User: The target is the Regulator of ribonuclease activity B domain-containing protein from Alteromonadales.

Target sequence: MQYPNDENGQVLQSMFERGVNLNREYEIDFFHLFNDEESAVKMAYEVDHSYENIKVKIYTNDVSKGFDVYVSVNMAPTHENITHVEVTFADIATKYGGKSDGWGFESEYNKPLKQDK

Starting nanobody, numbered sequentially along the chain: QVQLQESGGGSVQAGGSLKLSCAASGRTIEIYAVGWFRQAPGQDREFVATIFRSGSTDYADSVKGRFTISRDNAKNTGYLQMNSLKPEDTAVYYCAAIISDTDESSYYELYWGQGTQVTVSS

The two are predicted to dock like this:
Amino acid sequence: MQYPNDENGQVLQSMFERGVNLNREYEIDFFHLFNDEESAVKMAYEVDHSYENIKVKIYTNDVSKGFDVYVSVNMAPTHENITHVEVTFADIATKYGGKSDGWGFESEYNKPLKQDK
Amino acid sequence: QVQLQESGGGSVQAGGSLKLSCAASGRTIEIYAVGWFRQAPGQDREFVATIFRSGSTDYADSVKGRFTISRDNAKNTGYLQMNSLKPEDTAVYYCAAIISDTDESSYYELYWGQGTQVTVSS
């Protein structure tokens, strides 16, 4: 119920207070920003080596000319799981000149419930 | 929806050559990058080569000067020409491709082939 008093802990505490069930698995996305295409591709290749059952997507932004690498992991969003995976992928992103840009997942409590309308 | 079809593996004597192909199929294929990895028994998957959308290439030190990666965008196919093959090149070779299969190429996704065996005998 109580979470560490760091950035991830505050996010998890907020989710808990909104009614998110943190004891189940979600598809959790980890975001990484790159300025160049080849670096984003190199990160994408390497993260598959780190974990099984990982999805990797590269998003391009025609306006900013940036490249976003989304790494998706199916797991329970415990503080330990989130922080370990975030650090692992942030280290890989930094190796190729990118940076970590947060994480998130969709849950049923992030959407309006039809029954209350 | 995207499928990668690898071909060109087989057995060859040391000093010989093989050419691997990796063909992507789907509705509207755009290849962002294609690369090759290999895995020998009991070892981790190892990077071999990649070619980017720009045409730039990168190679593992162990294959530089012997292997050449290329692509044919009209055929949605990547190629790995392997020359001067050595017994230590024996492995299952995997194609890795970053591909979009929509007209609205908002993102590209990493796909792997099933692997093709390359065996180099003395």

Advisor: All structures and effects described here come from a prediction model, with no binding measurements behind them.

User: What happens with F52H and E109R in the nanobody?

Advisor: The pair is predicted to impair binding severely. In the starting design, F52 in CDR2 rests against the target's E38 and V41, and E109 in CDR3 lies along its K57. The variant cannot be placed reliably on the target. Arginine beside a lysine could be repulsive, but either swap may be responsible.

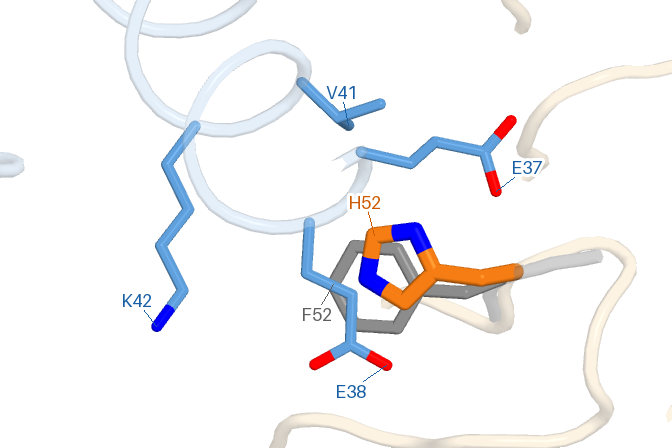
F52H near target E37, E38, V41 and K42, with the old side chain gray, the new one orange and target residues blue. In every panel, a dashed line is a polar contact in that particular model; some don't hold up in repeat predictions, and the text doesn't count them.

User: And L110I, in CDR3?

Advisor: It is superior by the score and becomes the template for the next round. Leucine touches the target's Y45 and D48 and makes a backbone hydrogen bond with its V56. Isoleucine loses that bond but adds target A44, while the binder's I98 gains contact with Y45. Branching nearer the backbone may fit this helix surface better, despite contacts lost at binder E109 and W112.

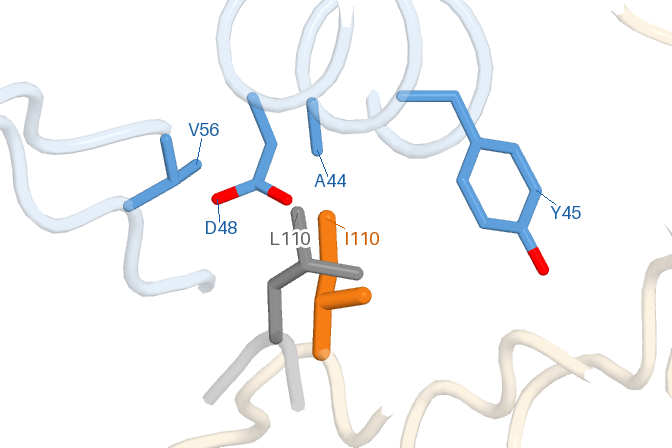
L110I with target A44, Y45, D48 and V56.

User: What about V34E with G35V, in CDR1?

Advisor: Together they are predicted to be damaging, so the template stays. Binder residue 34 only grazes target Y45 in either form. Valine at 35 replaces glycine's backbone hydrogen bond to Y45 with side-chain contact, and binder A96 also loses its bond to that tyrosine. Crowding is plausible, as is a cost from putting charge at 34, which usually faces a nanobody's core.

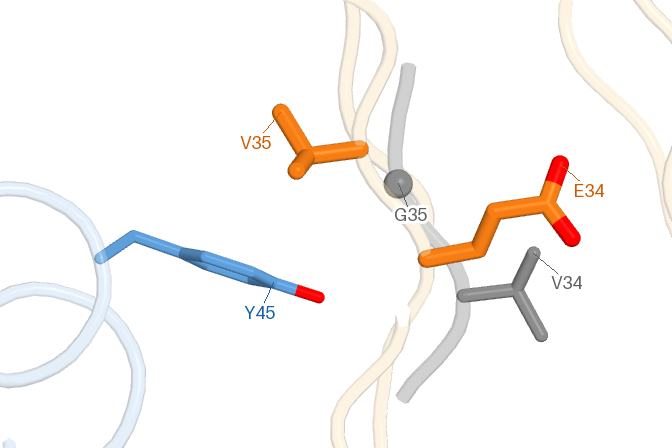
V34E and G35V beside target Y45.

User: How does S106N fare?

Advisor: It is predicted to be tolerated, without displacing the template. The longer CDR3 side chain turns a glancing touch on target Y59 into fuller contact. Elsewhere, binder E109 regains target K57 and binder Y32 loses target F67, so the changes may cancel.

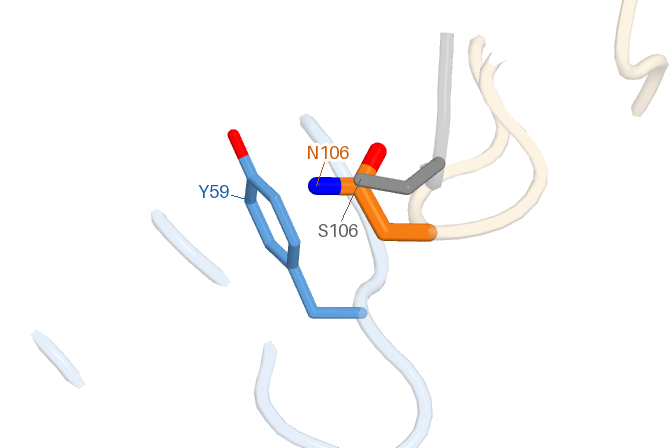
S106N next to target Y59.

User: And S56N, in CDR2?

Advisor: The score is essentially level, and serine stays. Both side chains hydrogen-bond to the target's E38. Asparagine also leans against it, which apparently adds little.

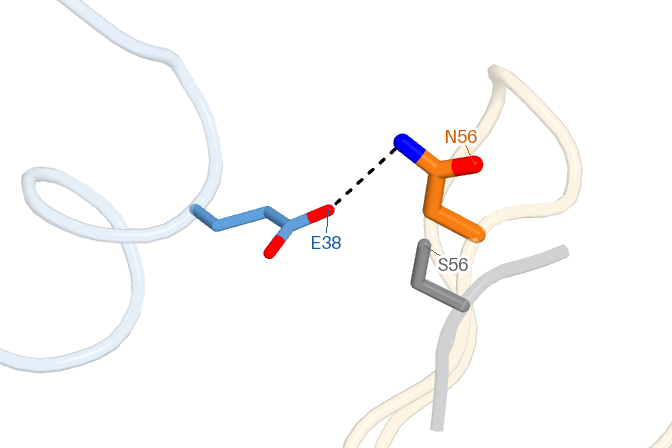
S56N with target E38.

User: What does I98V do?

Advisor: This swap is predicted to improve binding and joins the template. Isoleucine in CDR3 touches the target's V41, Y45 and I58, while valine keeps only V41 and Y45. Binder Y32 also loses target V41 and F67. The contacts don't explain the gain, though a shorter side chain might relieve crowding.

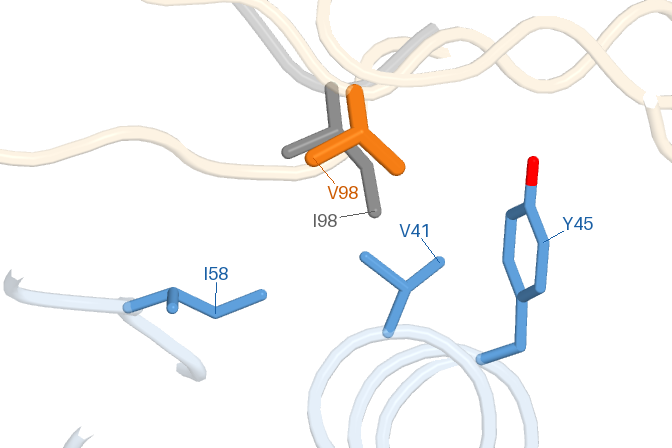
I98V among target V41, Y45 and I58.

User: How about G35L with F52T?

Advisor: That variant is far inferior by the score and is dropped. In the template, G35 bonds through its backbone to target Y45, and F52 covers target E38, V41 and K42. No dependable binding position emerges after the swaps. Leucine may crowd Y45, as valine may have, but threonine's smaller surface could also matter.

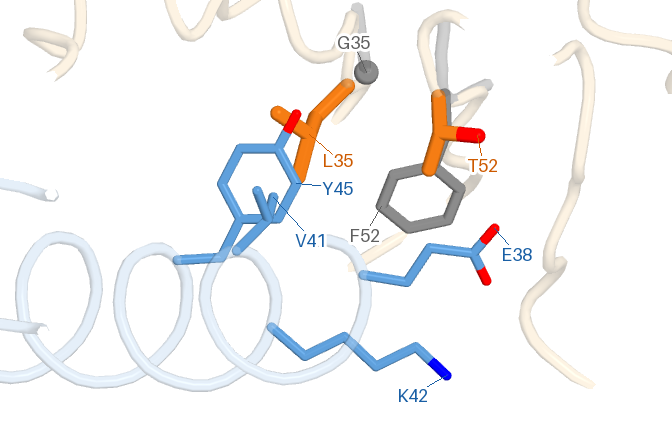
G35L and F52T laid onto the template's pose, with target E38, V41, K42 and Y45.

User: What if the binder takes S56W?

Advisor: Binding is predicted to be impaired, so serine remains. Tryptophan gives up the hydrogen bond to target E38 and merely brushes E37 and E38. Binder Y32 gains a bond to E37, but binder G35 and T50 lose contacts with target Y45. Since serine and asparagine do equally well, the site seems to suit a small polar group.

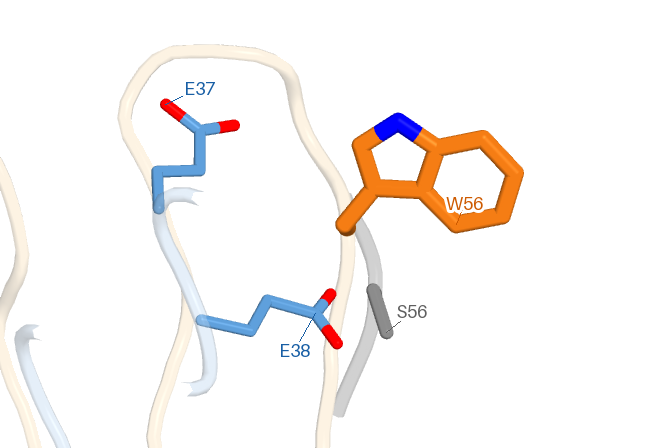
S56W near target E37 and E38.

User: And F52W with Y108H?

Advisor: The pair is predicted to be severely damaging and is not kept. W52 gains a hydrogen bond to target E38 but loses K42. In CDR3, H108 retains the backbone bond with target I58, yet loses tyrosine's side-chain contact there and its bond to target E37. Binder G35 and T50 lose their bonds to target Y45, and binder D58 approaches the like-charged E38. The interface appears to shift, though neither swap is isolated.

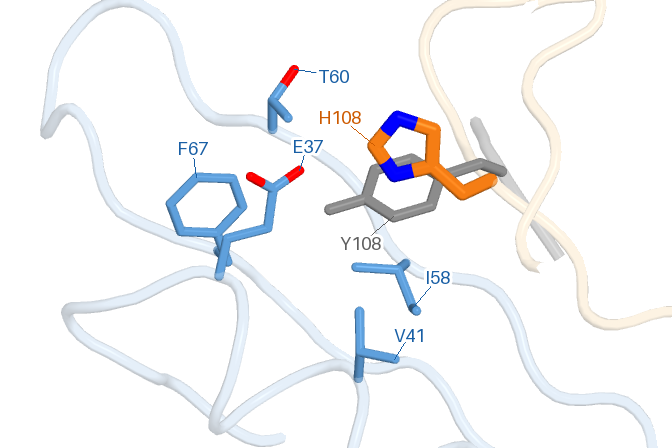
Y108H with target E37, V41, I58, T60 and F67.

User: What comes of Y32H, in CDR1?

Advisor: It is predicted to be advantageous, and the template now carries H32. Tyrosine lies against target E37, whereas histidine hardly reaches it. Meanwhile binder Y108 gains close contact with target E37 and T60, suggesting that a smaller residue at 32 lets it settle in.

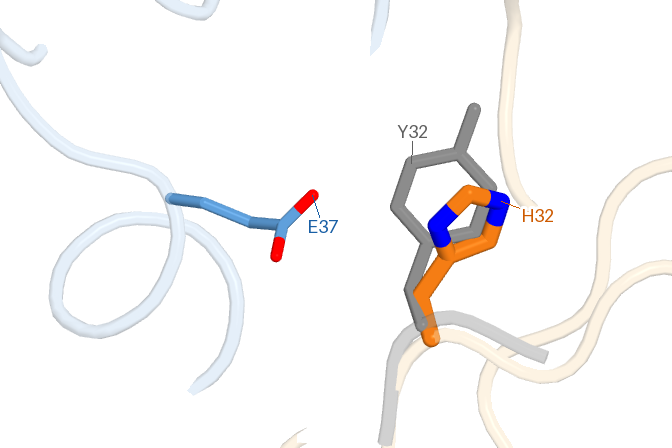
Y32H beside target E37.

User: Does S106N behave differently on this template?

Advisor: Again it is neutral by the score and is left out. Serine skims the target's I58, Y59 and T60, while asparagine sits against Y59. That contact alone seems to be worth little.

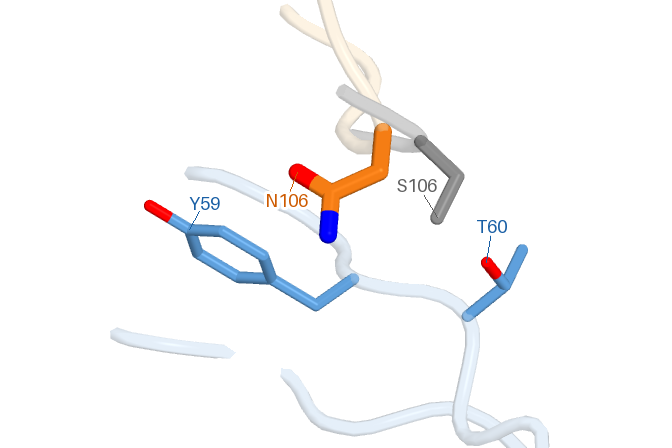
S106N with target Y59 and T60.

User: And H32I together with S106N?

Advisor: This combination is superior by the score, and both swaps enter the template. I32 restores close contact with target E37. N106 rests on target Y59 and now forms backbone hydrogen bonding with T60. Binder Y108 reaches target F67, although binder T50 loses its bond to target Y45. S106N alone is neutral, so the gain may come from isoleucine or from the two acting together.

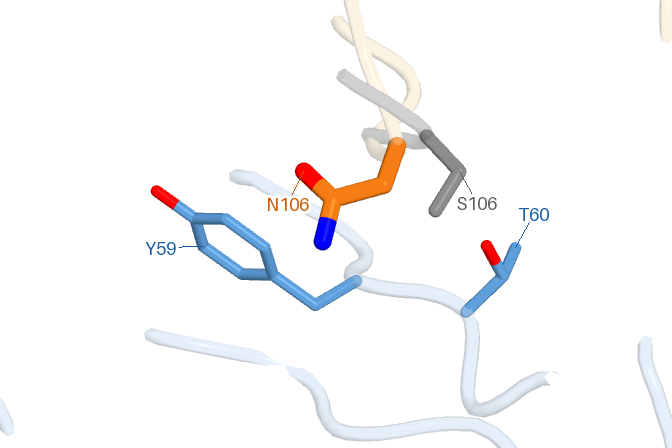
S106N, made alongside H32I, with target Y59 and T60.

User: What about I32V?

Advisor: It is predicted to be tolerated, with no gain, so I32 stays. Valine also lies against target E37, suggesting that either compact, branched side chain suffices.

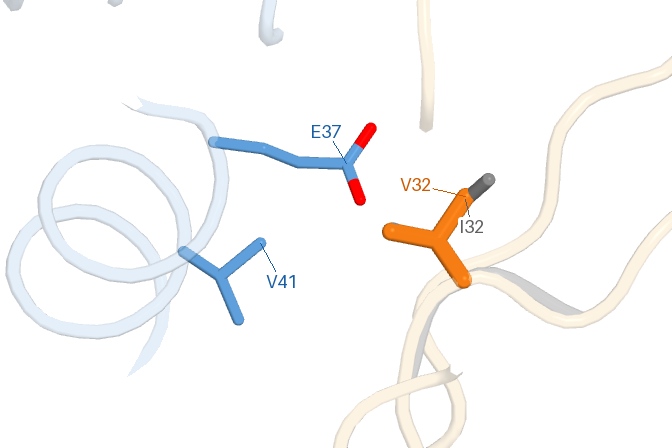
I32V near target E37 and V41.

User: How do D58E and V98T fare together?

Advisor: The score barely moves, and the template holds. In CDR2, the longer E58 forms a salt bridge with target K42, which aspartate only grazes. T98 trades valine's nonpolar contact with target V41 and Y45 for hydrogen bonding to Y45. Binder A33 gains a bond to Y45, while binder G35 and S56 lose theirs to the target. Gains and losses may balance.

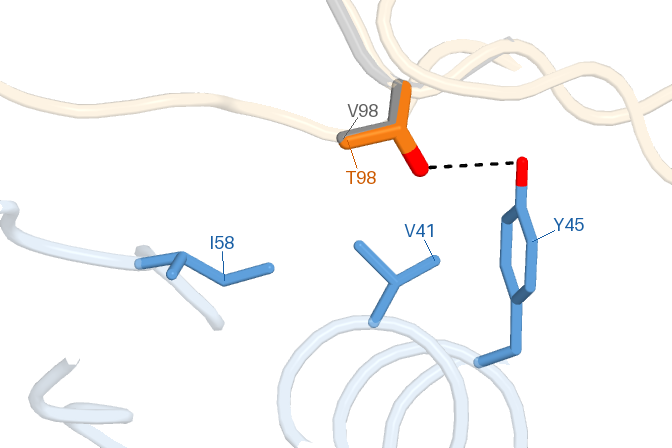
V98T with target V41, Y45 and I58.

User: And D58E by itself?

Advisor: No appreciable change in binding is predicted, so D58 remains. The salt bridge to target K42 forms again. Such pairs often gain little when exposed, because water already solvates both charges, and that may apply here.

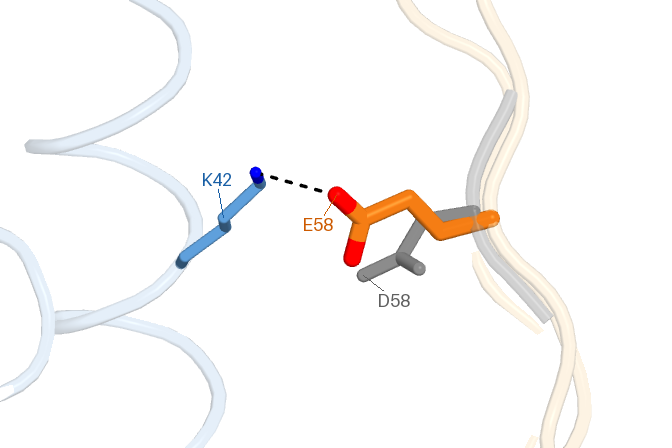
D58E beside target K42.

User: What do A97M and Y107W do in CDR3?

Advisor: They are predicted to be tolerated, and neither is adopted. Methionine, like alanine, scarcely meets target Y45. Tryptophan lies against target K57 and Y59 just as tyrosine does, so the added bulk seems to find nothing new.

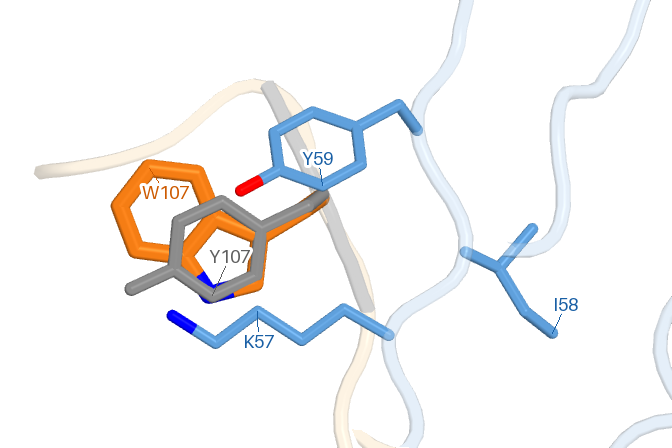
Y107W with target K57, I58 and Y59.

User: And F52Q with Y108W?

Advisor: The variant is level with the template by the score and does not replace it. Q52 keeps contact with target E38 and V41 and bonds to the backbone of E38, but loses K42. W108 loses the hydrogen bond to target E37 while still touching E37, I58, T60 and F67 and keeping the backbone bond with I58. In this pairing, at least, binder position 52 need not be aromatic.

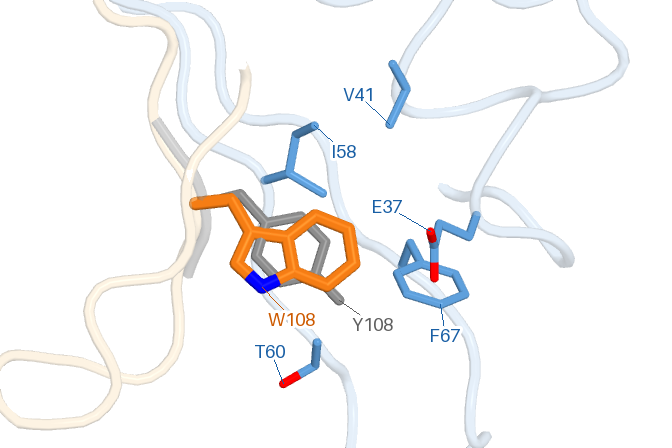
Y108W among target E37, V41, I58, T60 and F67.

User: What happens with A33L, in CDR1?

Advisor: It is predicted to impair binding sharply, so alanine stays. Leucine presses against target V41 and Y45, which alanine only brushes, and binder E109 gains a salt bridge to target K57. More contact would not explain a loss, but the larger side chain may wedge the surfaces out of their best fit.

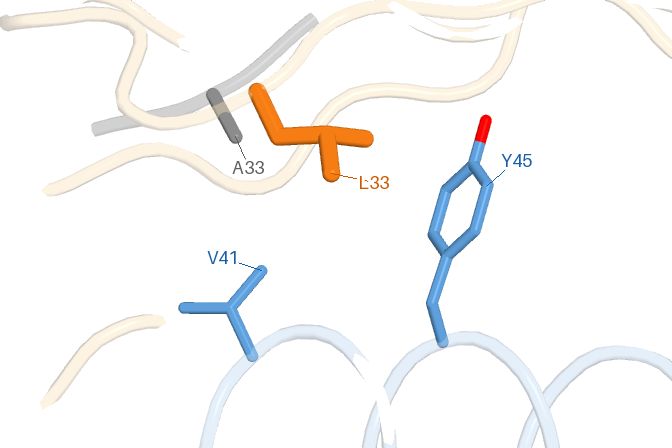
A33L against target V41 and Y45.

User: Which design is best overall?

Advisor: The one carrying Y32I, I98V, S106N and L110I, which is far superior to the start by the score and has a confidently predicted interface.

Its sequence: QVQLQESGGGSVQAGGSLKLSCAASGRTIEIIAVGWFRQAPGQDREFVATIFRSGSTDYADSVKGRFTISRDNAKNTGYLQMNSLKPEDTAVYYCAAVISDTDESNYYEIYWGQGTQVTVSS

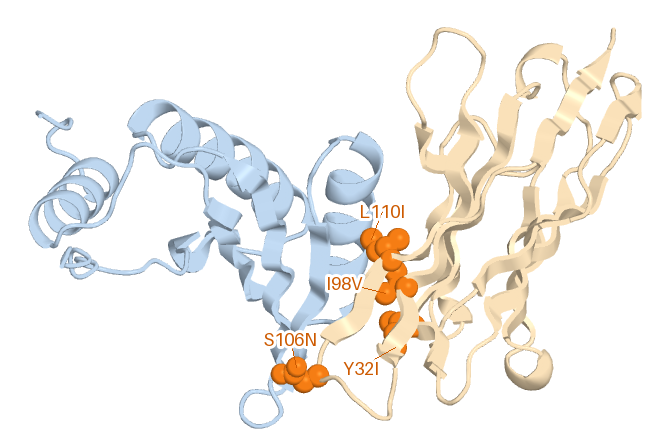
The final complex, with the target pale blue, the binder pale orange and side chains that differ from the start as orange spheres.

User: What does this target want from a binder?

Advisor: The predictions favor a close fit around the target's helix residues V41 and Y45. Binder F37, T50, A96, V98 and I110 surround Y45, and G35 bonds to it through the backbone. Valine is preferred to isoleucine at 98, and isoleucine to leucine at 110.

Along the target's strand from K57 to T60, they favor CDR3 backbone pairing through N106 and Y108, with large aromatics at 107 and 108. At the acidic end of the helix, binder R53 pairs with target E37, and a compact isoleucine or valine suits binder position 32. Small polar groups at binder 54 and 56 bond to target E38. Binder F52 covers the neighboring helix surface, though glutamine is tolerated alongside W108.

The predictions argue against bulk at binder positions 33 and 56. They also suggest caution over enlarging G35, putting histidine at 108, or using histidine, threonine or tryptophan at 52, although those swaps appear only in pairs. An added contact or salt bridge does not by itself improve predicted binding.